# Exploring a nanobody interface on a putative thioesterase

The target was a putative thioesterase from Actinomycetes: MNDLTGLQAQRDFDVTDADTAAALGSGTVGVLGTPRLLAWLEAATVSALDGRLGDGETSVGTRVDLKHRKPSAVGSTVRCAAEVTGHDGRKLEFRATAHADDGTLLAEAAIHRAIVDESAFA

The starting binder was a nanobody of 116 residues: EVQLVESGGGLVQAGGSLRLSCAASGSIFGIVAMGWYRQAPGKQRVVVASISSAGYPSYSNSVKGRFTISRDNAKNTVYLQMNSLKPEDTAVYYCWLINDDFDTYWGQGTQVTVSS

Computed backbone of the complex, before any changes:
Amino acid sequence: MNDLTGLQAQRDFDVTDADTAAALGSGTVGVLGTPRLLAWLEAATVSALDGRLGDGETSVGTRVDLKHRKPSAVGSTVRCAAEVTGHDGRKLEFRATAHADDGTLLAEAAIHRAIVDESAFA
Amino acid sequence: EVQLVESGGGLVQAGGSLRLSCAASGSIFGIVAMGWYRQAPGKQRVVVASISSAGYPSYSNSVKGRFTISRDNAKNTVYLQMNSLKPEDTAVYYCWLINDDFDTYWGQGTQVTVSS
Repeated sequence: MNDLTGLQAQRDFDVTDADTAAALGSGTVGVLGTPRLLAWLEAATVSALDGRLGDGETSVGTRVDLKHRKPSAVGSTVRCAAEVTGHDGRKLEFRATAHADDGTLLAEAAIHRAIVDESAFA
Repeated sequence: EVQLVESGGGLVQAGGSLRLSCAASGSIFGIVAMGWYRQAPGKQRVVVASISSAGYPSYSNSVKGRFTISRDNAKNTVYLQMNSLKPEDTAVYYCWLINDDFDTYWGQGTQVTVSS
């Protein structure tokens, strides 16, 4: 049985002027946009699965519950971490978090991914 | 409550310069960034420049190389040096501030008019 529960990864990202809500069109404010932060958190979920899926398998994001608690200025670093908290068939559940360099919690999310056959998308 | 007081706007010929300043006062907690937005007539308010509490500046592409943002942390004041001004820079310029709780504050705006 390939239980993926407990797999985890961390990814660090620097906030640039291309990553702001204003630059992304998701808002007007010049701080890290929530869609970009979500993309970074999902990248951490992908990293947690690296090398651990079967041959010909990949995963796709299917559901997100994100609390973006604190803004991040351009020039700051965001540490994204993800851990598999549940695995039921082809469905995966993750807990994901984002922290600042000083350890401040910036965001937390529940992220769902589904394991899919790569050939179905080729 | 937070107050943002802008100064330095005015009328200038194309190619000229202006320096805007904005002082923040009041119940300021946990400043993350301060900066400038502008709004031309009939257009949406857009970001011009920002500077983090640590001093990291950021600029929109339309002003890079022409505008410089700086700050005086002791005075909670930001400055915008605007050089090589163009008619398309004509707008009301608003100071803004965001704290670590996503509270955003805006100044009253100062008019910048660049004649050709």

Residues are numbered sequentially along each chain, without an antibody numbering scheme. All structures here were predicted, and every statement about binding was inferred from them rather than measured.

The site centered on two stretches of the target, the loop around Thr28 to Val31 and the mostly loop segment from His68 to Gly75, with the helical residues Asp17 and Ala22 also involved. The nanobody's third binding loop, CDR3, contacted both stretches, while CDR1 and CDR2 met the second. Its framework took part too: Tyr37 hydrogen-bonded to the backbone of target Thr28 and Gly30, Val47 rested on target Ala22, and Lys64 formed a salt bridge with target Asp17.

Each variant was made from the best design so far, called the template, and compared with it.

## 1. Trp96Tyr

Trp96, in the binder's CDR3, lay against target Val29 and Gly30. With tyrosine in its place, affinity was estimated to be far lower than the template's. The variant had no reliable bound position, so its contacts could not be read. The smaller ring may have covered the target loop less well, or given CDR3 less support.

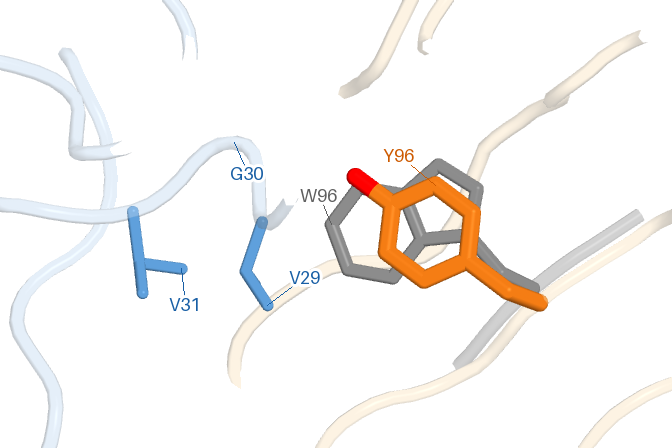
Trp96Tyr beside target Val29, Gly30 and Val31, with the old side chain in gray, the new one in orange and target residues in blue. These views use one predicted model apiece and draw its polar contacts as dashes; the description keeps to bonds found in a majority of the models.

## 2. Ser58Ala

Ser58, in CDR2, touched target Val74. Changing it to alanine left predicted target engagement comparable to the template's, and serine was kept. Alanine made the same contact with Val74, which suggests that a small side chain was enough here, with or without a hydroxyl.

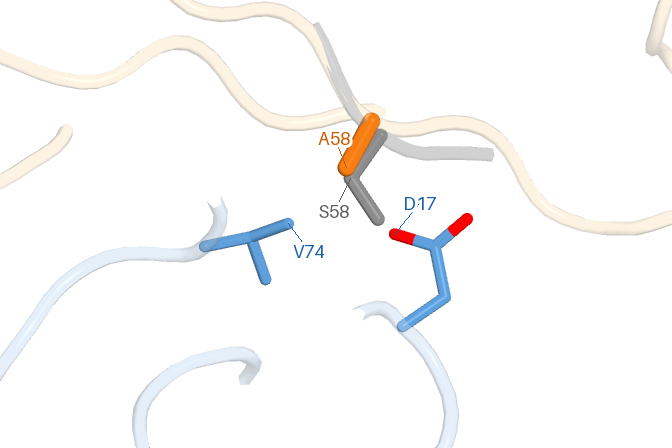
Ser58Ala with target Asp17 and Val74.

## 3. Phe102Leu

The ring of CDR3 residue Phe102 lay along target His68, Arg69, Lys70 and Pro71. With leucine there, the interface was predicted to bind far worse. No dependable complex emerged. Leucine is hydrophobic too, so what went missing was probably the broad, flat face that an aromatic ring can lay against a stretch of chain.

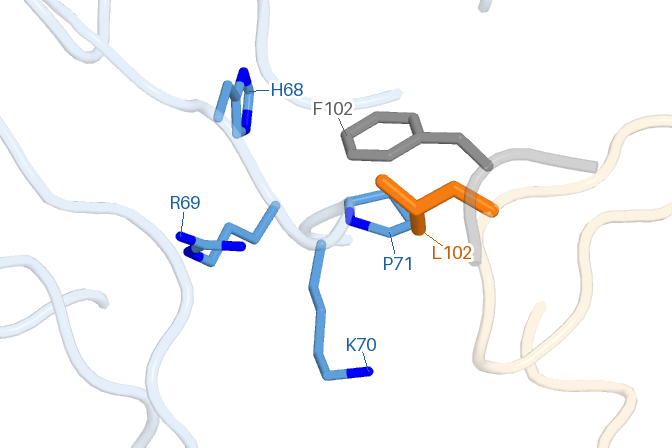
Phe102Leu laid onto the template's pose, with target His68 through Pro71.

## 4. Ile98Arg

Ile98, also in CDR3, sat against target Val31 and Pro71. The computed effect of substituting arginine was strongly unfavorable for binding, and the nanobody could not be placed with confidence. Isoleucine had linked nonpolar residues from both stretches of the site, a setting likely to suit a long, charged side chain poorly.

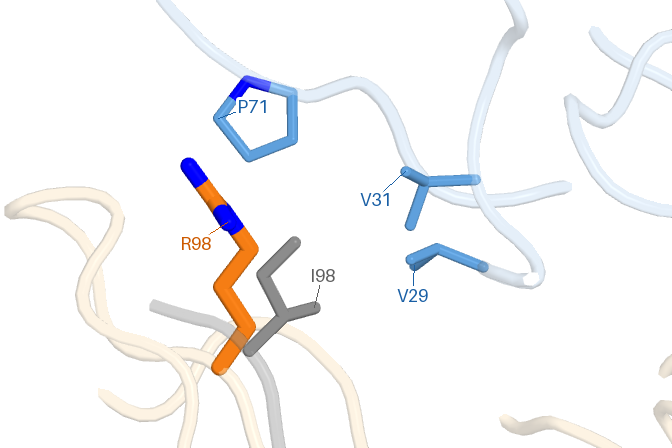
Ile98Arg laid onto the template's pose, with target Val29, Val31 and Pro71.

## 5. Phe102Trp

This substitution put tryptophan in place of Phe102, the CDR3 ring that rested on target His68 through Pro71. The resulting binder was predicted to outbind the template, and it became the new template.

Trp102 kept those contacts, reached target Val31 as well, and hydrogen-bonded to the backbone of target His68 and Arg69. Tryptophan offers a larger aromatic surface than phenylalanine, along with a ring NH that can donate a hydrogen bond. The wider packing and the new polar contacts plausibly both contributed.

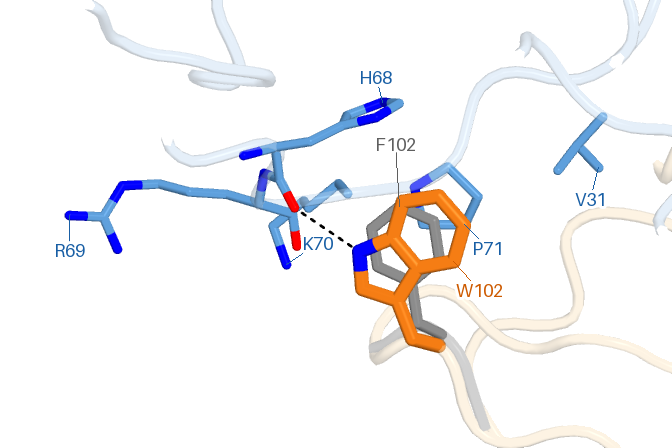
Phe102Trp with target Val31 and His68 through Pro71.

## 6. Ser58Thr

In the new template, the binder's Ser58 touched target Val74 and also hydrogen-bonded to target Asp17. The threonine variant's affinity was estimated to be lower than the template's. Thr58 contacted both residues but did not form the hydrogen bond. Its extra methyl group may have crowded the spot and turned the hydroxyl away from the carboxylate.

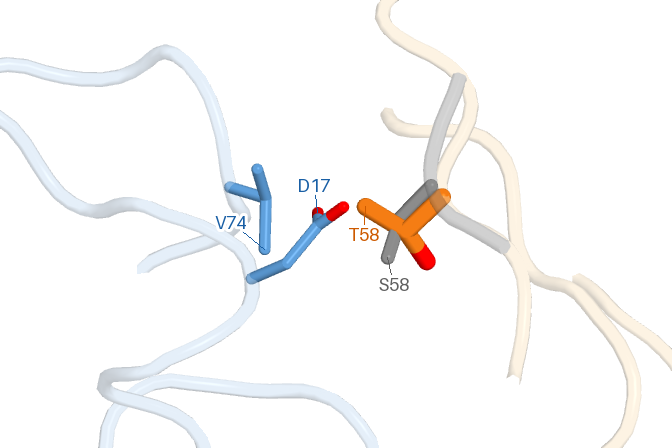
Ser58Thr with target Asp17 and Val74.

## 7. Ser58Lys

Lysine next replaced Ser58, the CDR2 neighbor of target Asp17 and Val74. Modelled engagement was greatly reduced relative to the template, with no trustworthy binding arrangement. A positive charge beside an aspartate looks attractive, but a salt bridge needs the right spacing, and lysine was probably too long for a gap that serine already spanned.

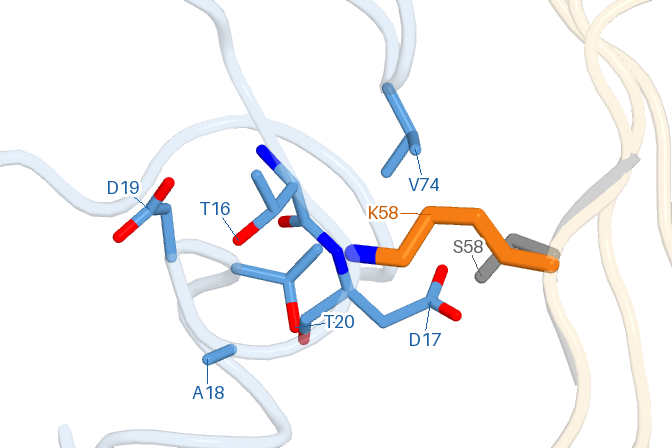
Ser58Lys laid onto the template's pose, with target Thr16 through Thr20 and Val74.

## 8. Thr104Glu

Thr104, in CDR3, had no consistent contact with the target. With glutamate there, the interface was predicted to bind better, and the template became Phe102Trp/Thr104Glu.

Glu104 only grazed target Val29, while the binder's Trp96 lost its packing against that residue. These contacts do not explain the gain. An effect on the shape or charge of CDR3 is possible, but no new salt bridge with the target appeared.

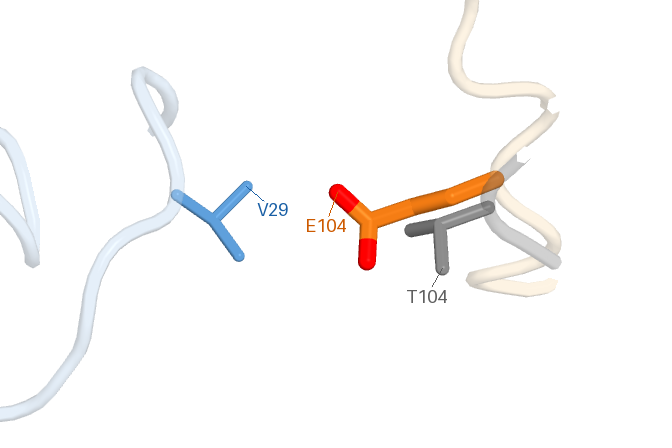
Thr104Glu with target Val29.

## 9. Ser58Leu

Here leucine took the place of Ser58, which bonded to target Asp17 and touched target Val74. The predicted effect on binding was highly unfavorable, and the bound position became uncertain. Leucine could in principle pair well with a valine, but it also brought nonpolar bulk next to a charged aspartate. Together with the alanine, threonine and lysine results, this pointed to a size limit.

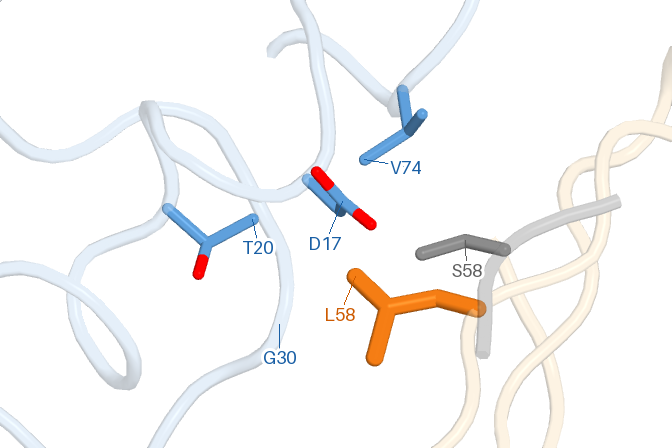
Ser58Leu with target Asp17, Thr20, Gly30 and Val74.

## 10. Ser50Thr

Ser50, in CDR2, made only glancing contact with target Gly30. The binder with threonine at this position was expected to outbind the template, so Ser50Thr/Phe102Trp/Thr104Glu was carried forward.

Thr50 touched Gly30 just as lightly, leaving the gain unexplained by contacts. Threonine branches at its beta carbon and favors extended backbone shapes, so it may have steadied this part of the nanobody.

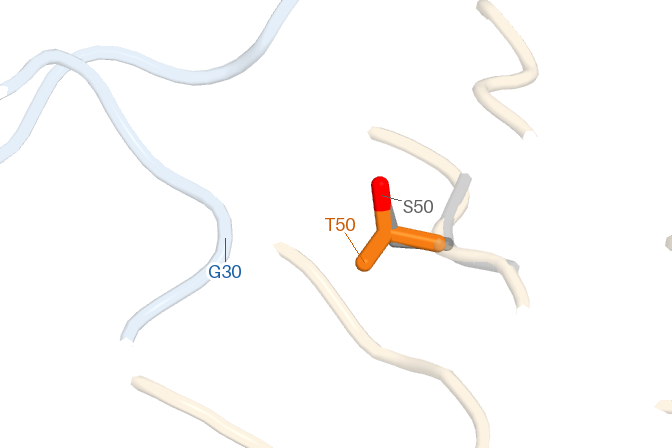
Ser50Thr with target Gly30.

## 11. Tyr59Phe

Tyr59, in CDR2, brushed target Asp17. The phenylalanine variant's affinity was estimated to be close to the template's, and tyrosine stayed. Phe59 kept the same faint contact, suggesting that the tyrosine hydroxyl contributed little to the interface.

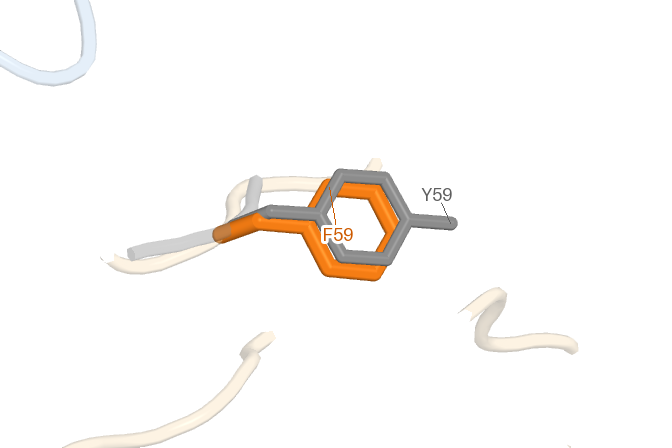
Tyr59Phe, with no target residue close enough to be drawn.

## 12. Tyr56Leu

The CDR2 residue Tyr56 covered target Val74 and Gly75. Replacing it with leucine sharply reduced predicted engagement relative to the template. Leu56 still met Gly75 but no longer packed against Val74. The shorter, branched side chain apparently could not reproduce the reach of the flat ring.

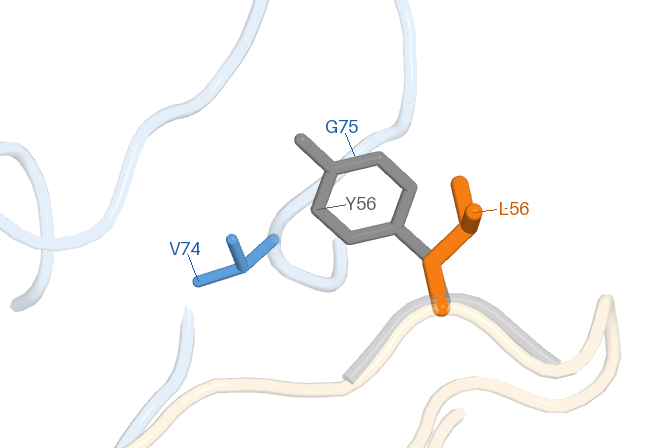
Tyr56Leu with target Val74 and Gly75.

## 13. Ser58Lys

Lysine was tried again at binder position 58, now in a template that included Ser50Thr and Thr104Glu. Ser58 still bonded to target Asp17 and lay against target Val74. The variant's interface was predicted to bind far worse, again without a well-defined complex. The intervening substitutions had seemingly made no more room for a long side chain.

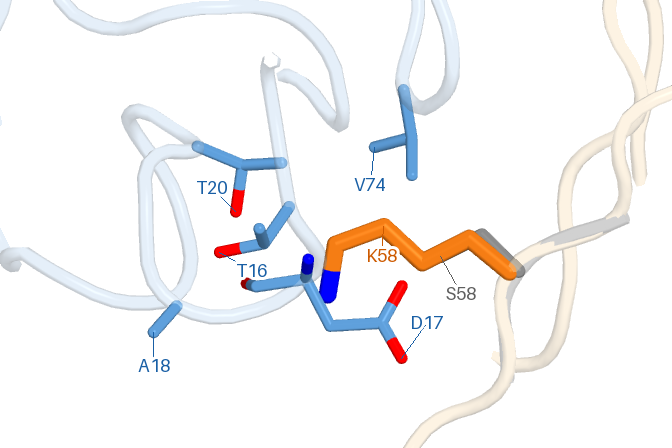
Ser58Lys laid onto the template's pose, with target Thr16, Asp17, Ala18, Thr20 and Val74.

## 14. Ile98Ser

Serine replaced Ile98, the CDR3 residue that bridged target Val31 and Pro71. The effect was computed to be very unfavorable for binding, and no convincing placement was found. Small, polar serine had now fared much like large, charged arginine. The simplest reading is that both removed a well-fitted hydrophobic contact.

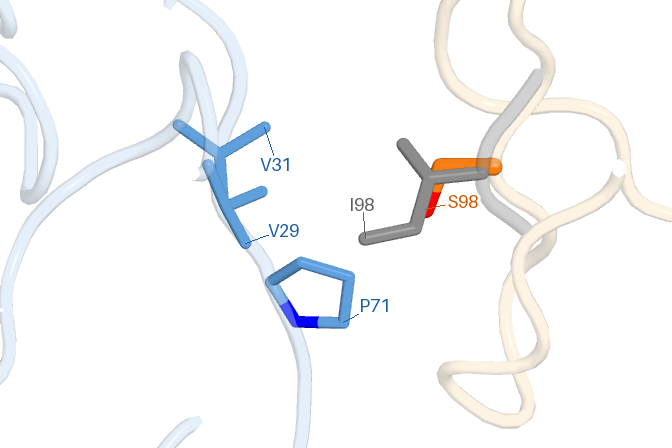
Ile98Ser laid onto the template's pose, with target Val29, Val31 and Pro71.

## 15. Asp100Glu

In this template, Asp100 of CDR3 only skimmed target Arg69, Lys70 and Pro71. The binder with glutamate there was predicted to roughly match the template, and the substitution was not kept.

Glu100 made the same light contacts, while its binder neighbor Asp101 gained a salt bridge with target Lys70. Ion pairs exposed to water often add little net stability, which could be why this one brought no clear benefit.

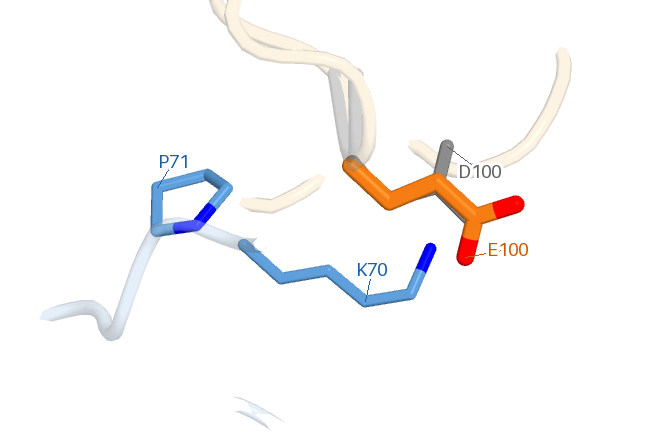
Asp100Glu with target Lys70 and Pro71.

## 16. Tyr56Trp

Tryptophan replaced Tyr56, the CDR2 ring lying over target Val74 and Gly75. The variant's estimated affinity was lower than the template's. Like leucine, Trp56 retained Gly75 and lost Val74, although the predicted penalty was smaller. An aromatic face may have compensated in part, but the larger ring did not appear to fit as tyrosine had.

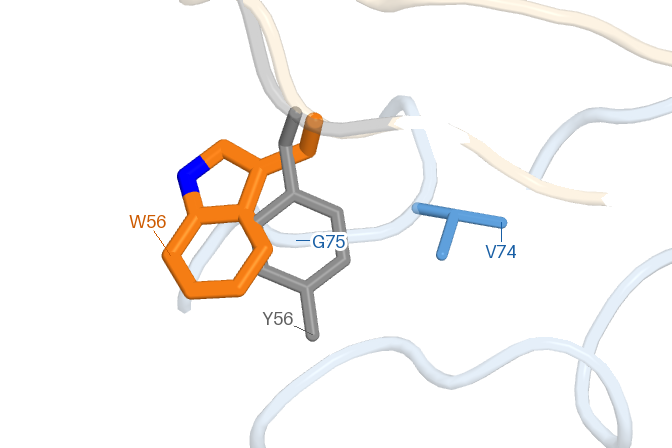
Tyr56Trp with target Val74 and Gly75.

## 17. Tyr56Arg

The same Tyr56, in contact with target Val74 and Gly75, was then changed to arginine. Computed engagement fell far below the template's. Arg56 also kept only the Gly75 contact. Three chemically different replacements had all lost Val74 and all fared worse, suggesting that tyrosine's value lay in covering both target residues at once.

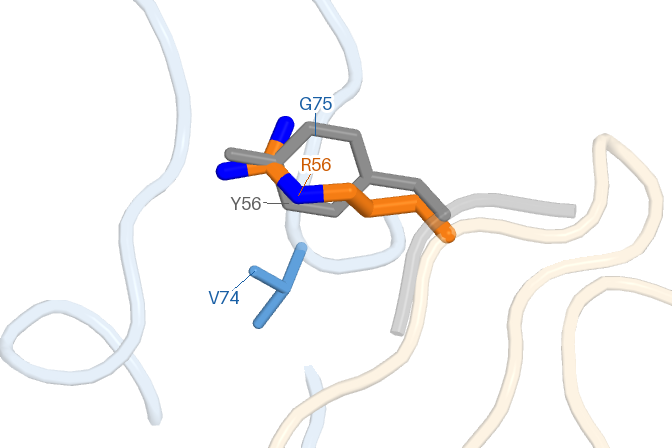
Tyr56Arg with target Val74 and Gly75.

## 18. Tyr59Pro

Proline replaced Tyr59, the CDR2 residue in marginal contact with target Asp17. This variant's interface was predicted to bind far worse, and its position on the target was unresolved. So slight a contact hardly accounts for the drop. Proline restricts the backbone and lacks an amide hydrogen, so it may have distorted the segment carrying the binder's Tyr56 and Ser58. It also removed the ring that phenylalanine had preserved.

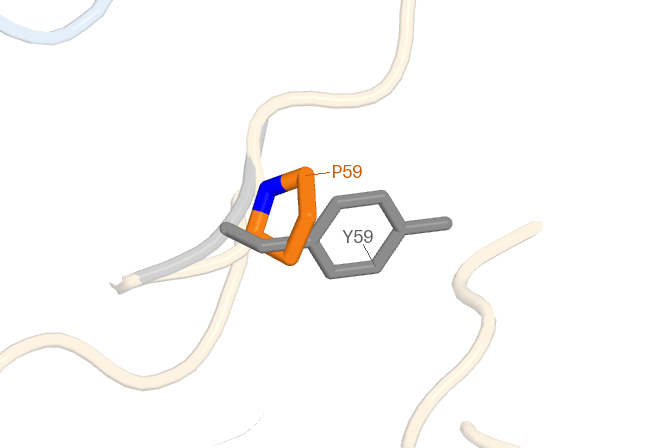
Tyr59Pro laid onto the template's pose, with no target residue close enough to be drawn.

## 19. Ser52Arg

Ser52, in CDR2, lightly touched target Ala73 and Val74. The binder with arginine there was predicted to underperform the template by a wide margin. It adopted a different pose, in which Arg52 grazed Ala120, Phe121 and Ala122 at the target's C terminus. Arginine probably could not be accommodated in the original arrangement, a reminder that a lightly contacting residue may have little free space around it.

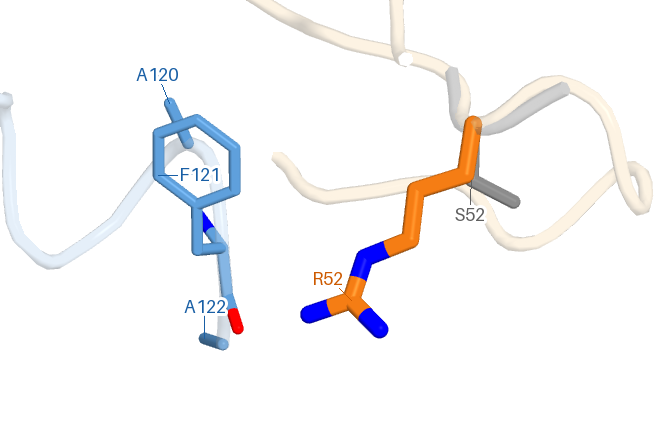
Ser52Arg with the template laid onto the variant's pose, beside target Ala120, Phe121 and Ala122.

## The resulting design

The best design overall was Ser50Thr/Phe102Trp/Thr104Glu: EVQLVESGGGLVQAGGSLRLSCAASGSIFGIVAMGWYRQAPGKQRVVVATISSAGYPSYSNSVKGRFTISRDNAKNTVYLQMNSLKPEDTAVYYCWLINDDWDEYWGQGTQVTVSS

It was predicted to bind far better than the starting nanobody, and its interface was modelled with confidence.

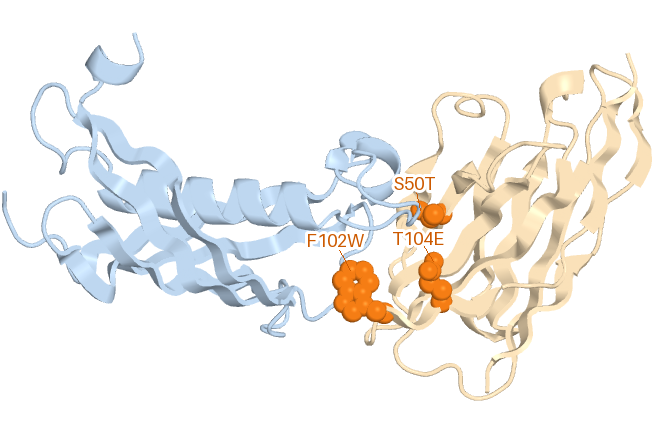
The whole final complex, with the target in pale blue, the binder in pale orange and the side chains that differ from the start as orange spheres.

## What this target wants from a binder

The predictions favor a CDR3 that lays hydrophobic surface across target Val31 and Pro71. Isoleucine suited binder position 98, where polar and charged replacements did poorly. At position 102, tryptophan was the best residue tried, combining broad packing with hydrogen bonds to the backbone of target His68 and Arg69. Tryptophan was also preferred to tyrosine at position 96 in the starting design, though it was not among the main contacts at the end.

In CDR2, the predictions favor tyrosine at position 56, covering target Val74 and Gly75, and a very small residue at 58, where serine could hydrogen-bond to target Asp17. Threonine at 50 and glutamate at 104 were also favored, for reasons the contacts did not reveal. The final interface further included binder Val32 against target Pro71 and Ala73, Tyr37 bonded to the backbone of target Thr28 and Gly30, and Lys64 paired with target Asp17. Those binder positions were never varied, so their preferences remain untested.

The predictions argue against bulk at binder position 58, arginine at 52, proline at 59, leucine at 102, and replacements for Tyr56 that give up target Val74. Above all, they favor side chains sized to their place, with a larger ring at 102, the existing ring at 56 and no added bulk at 58.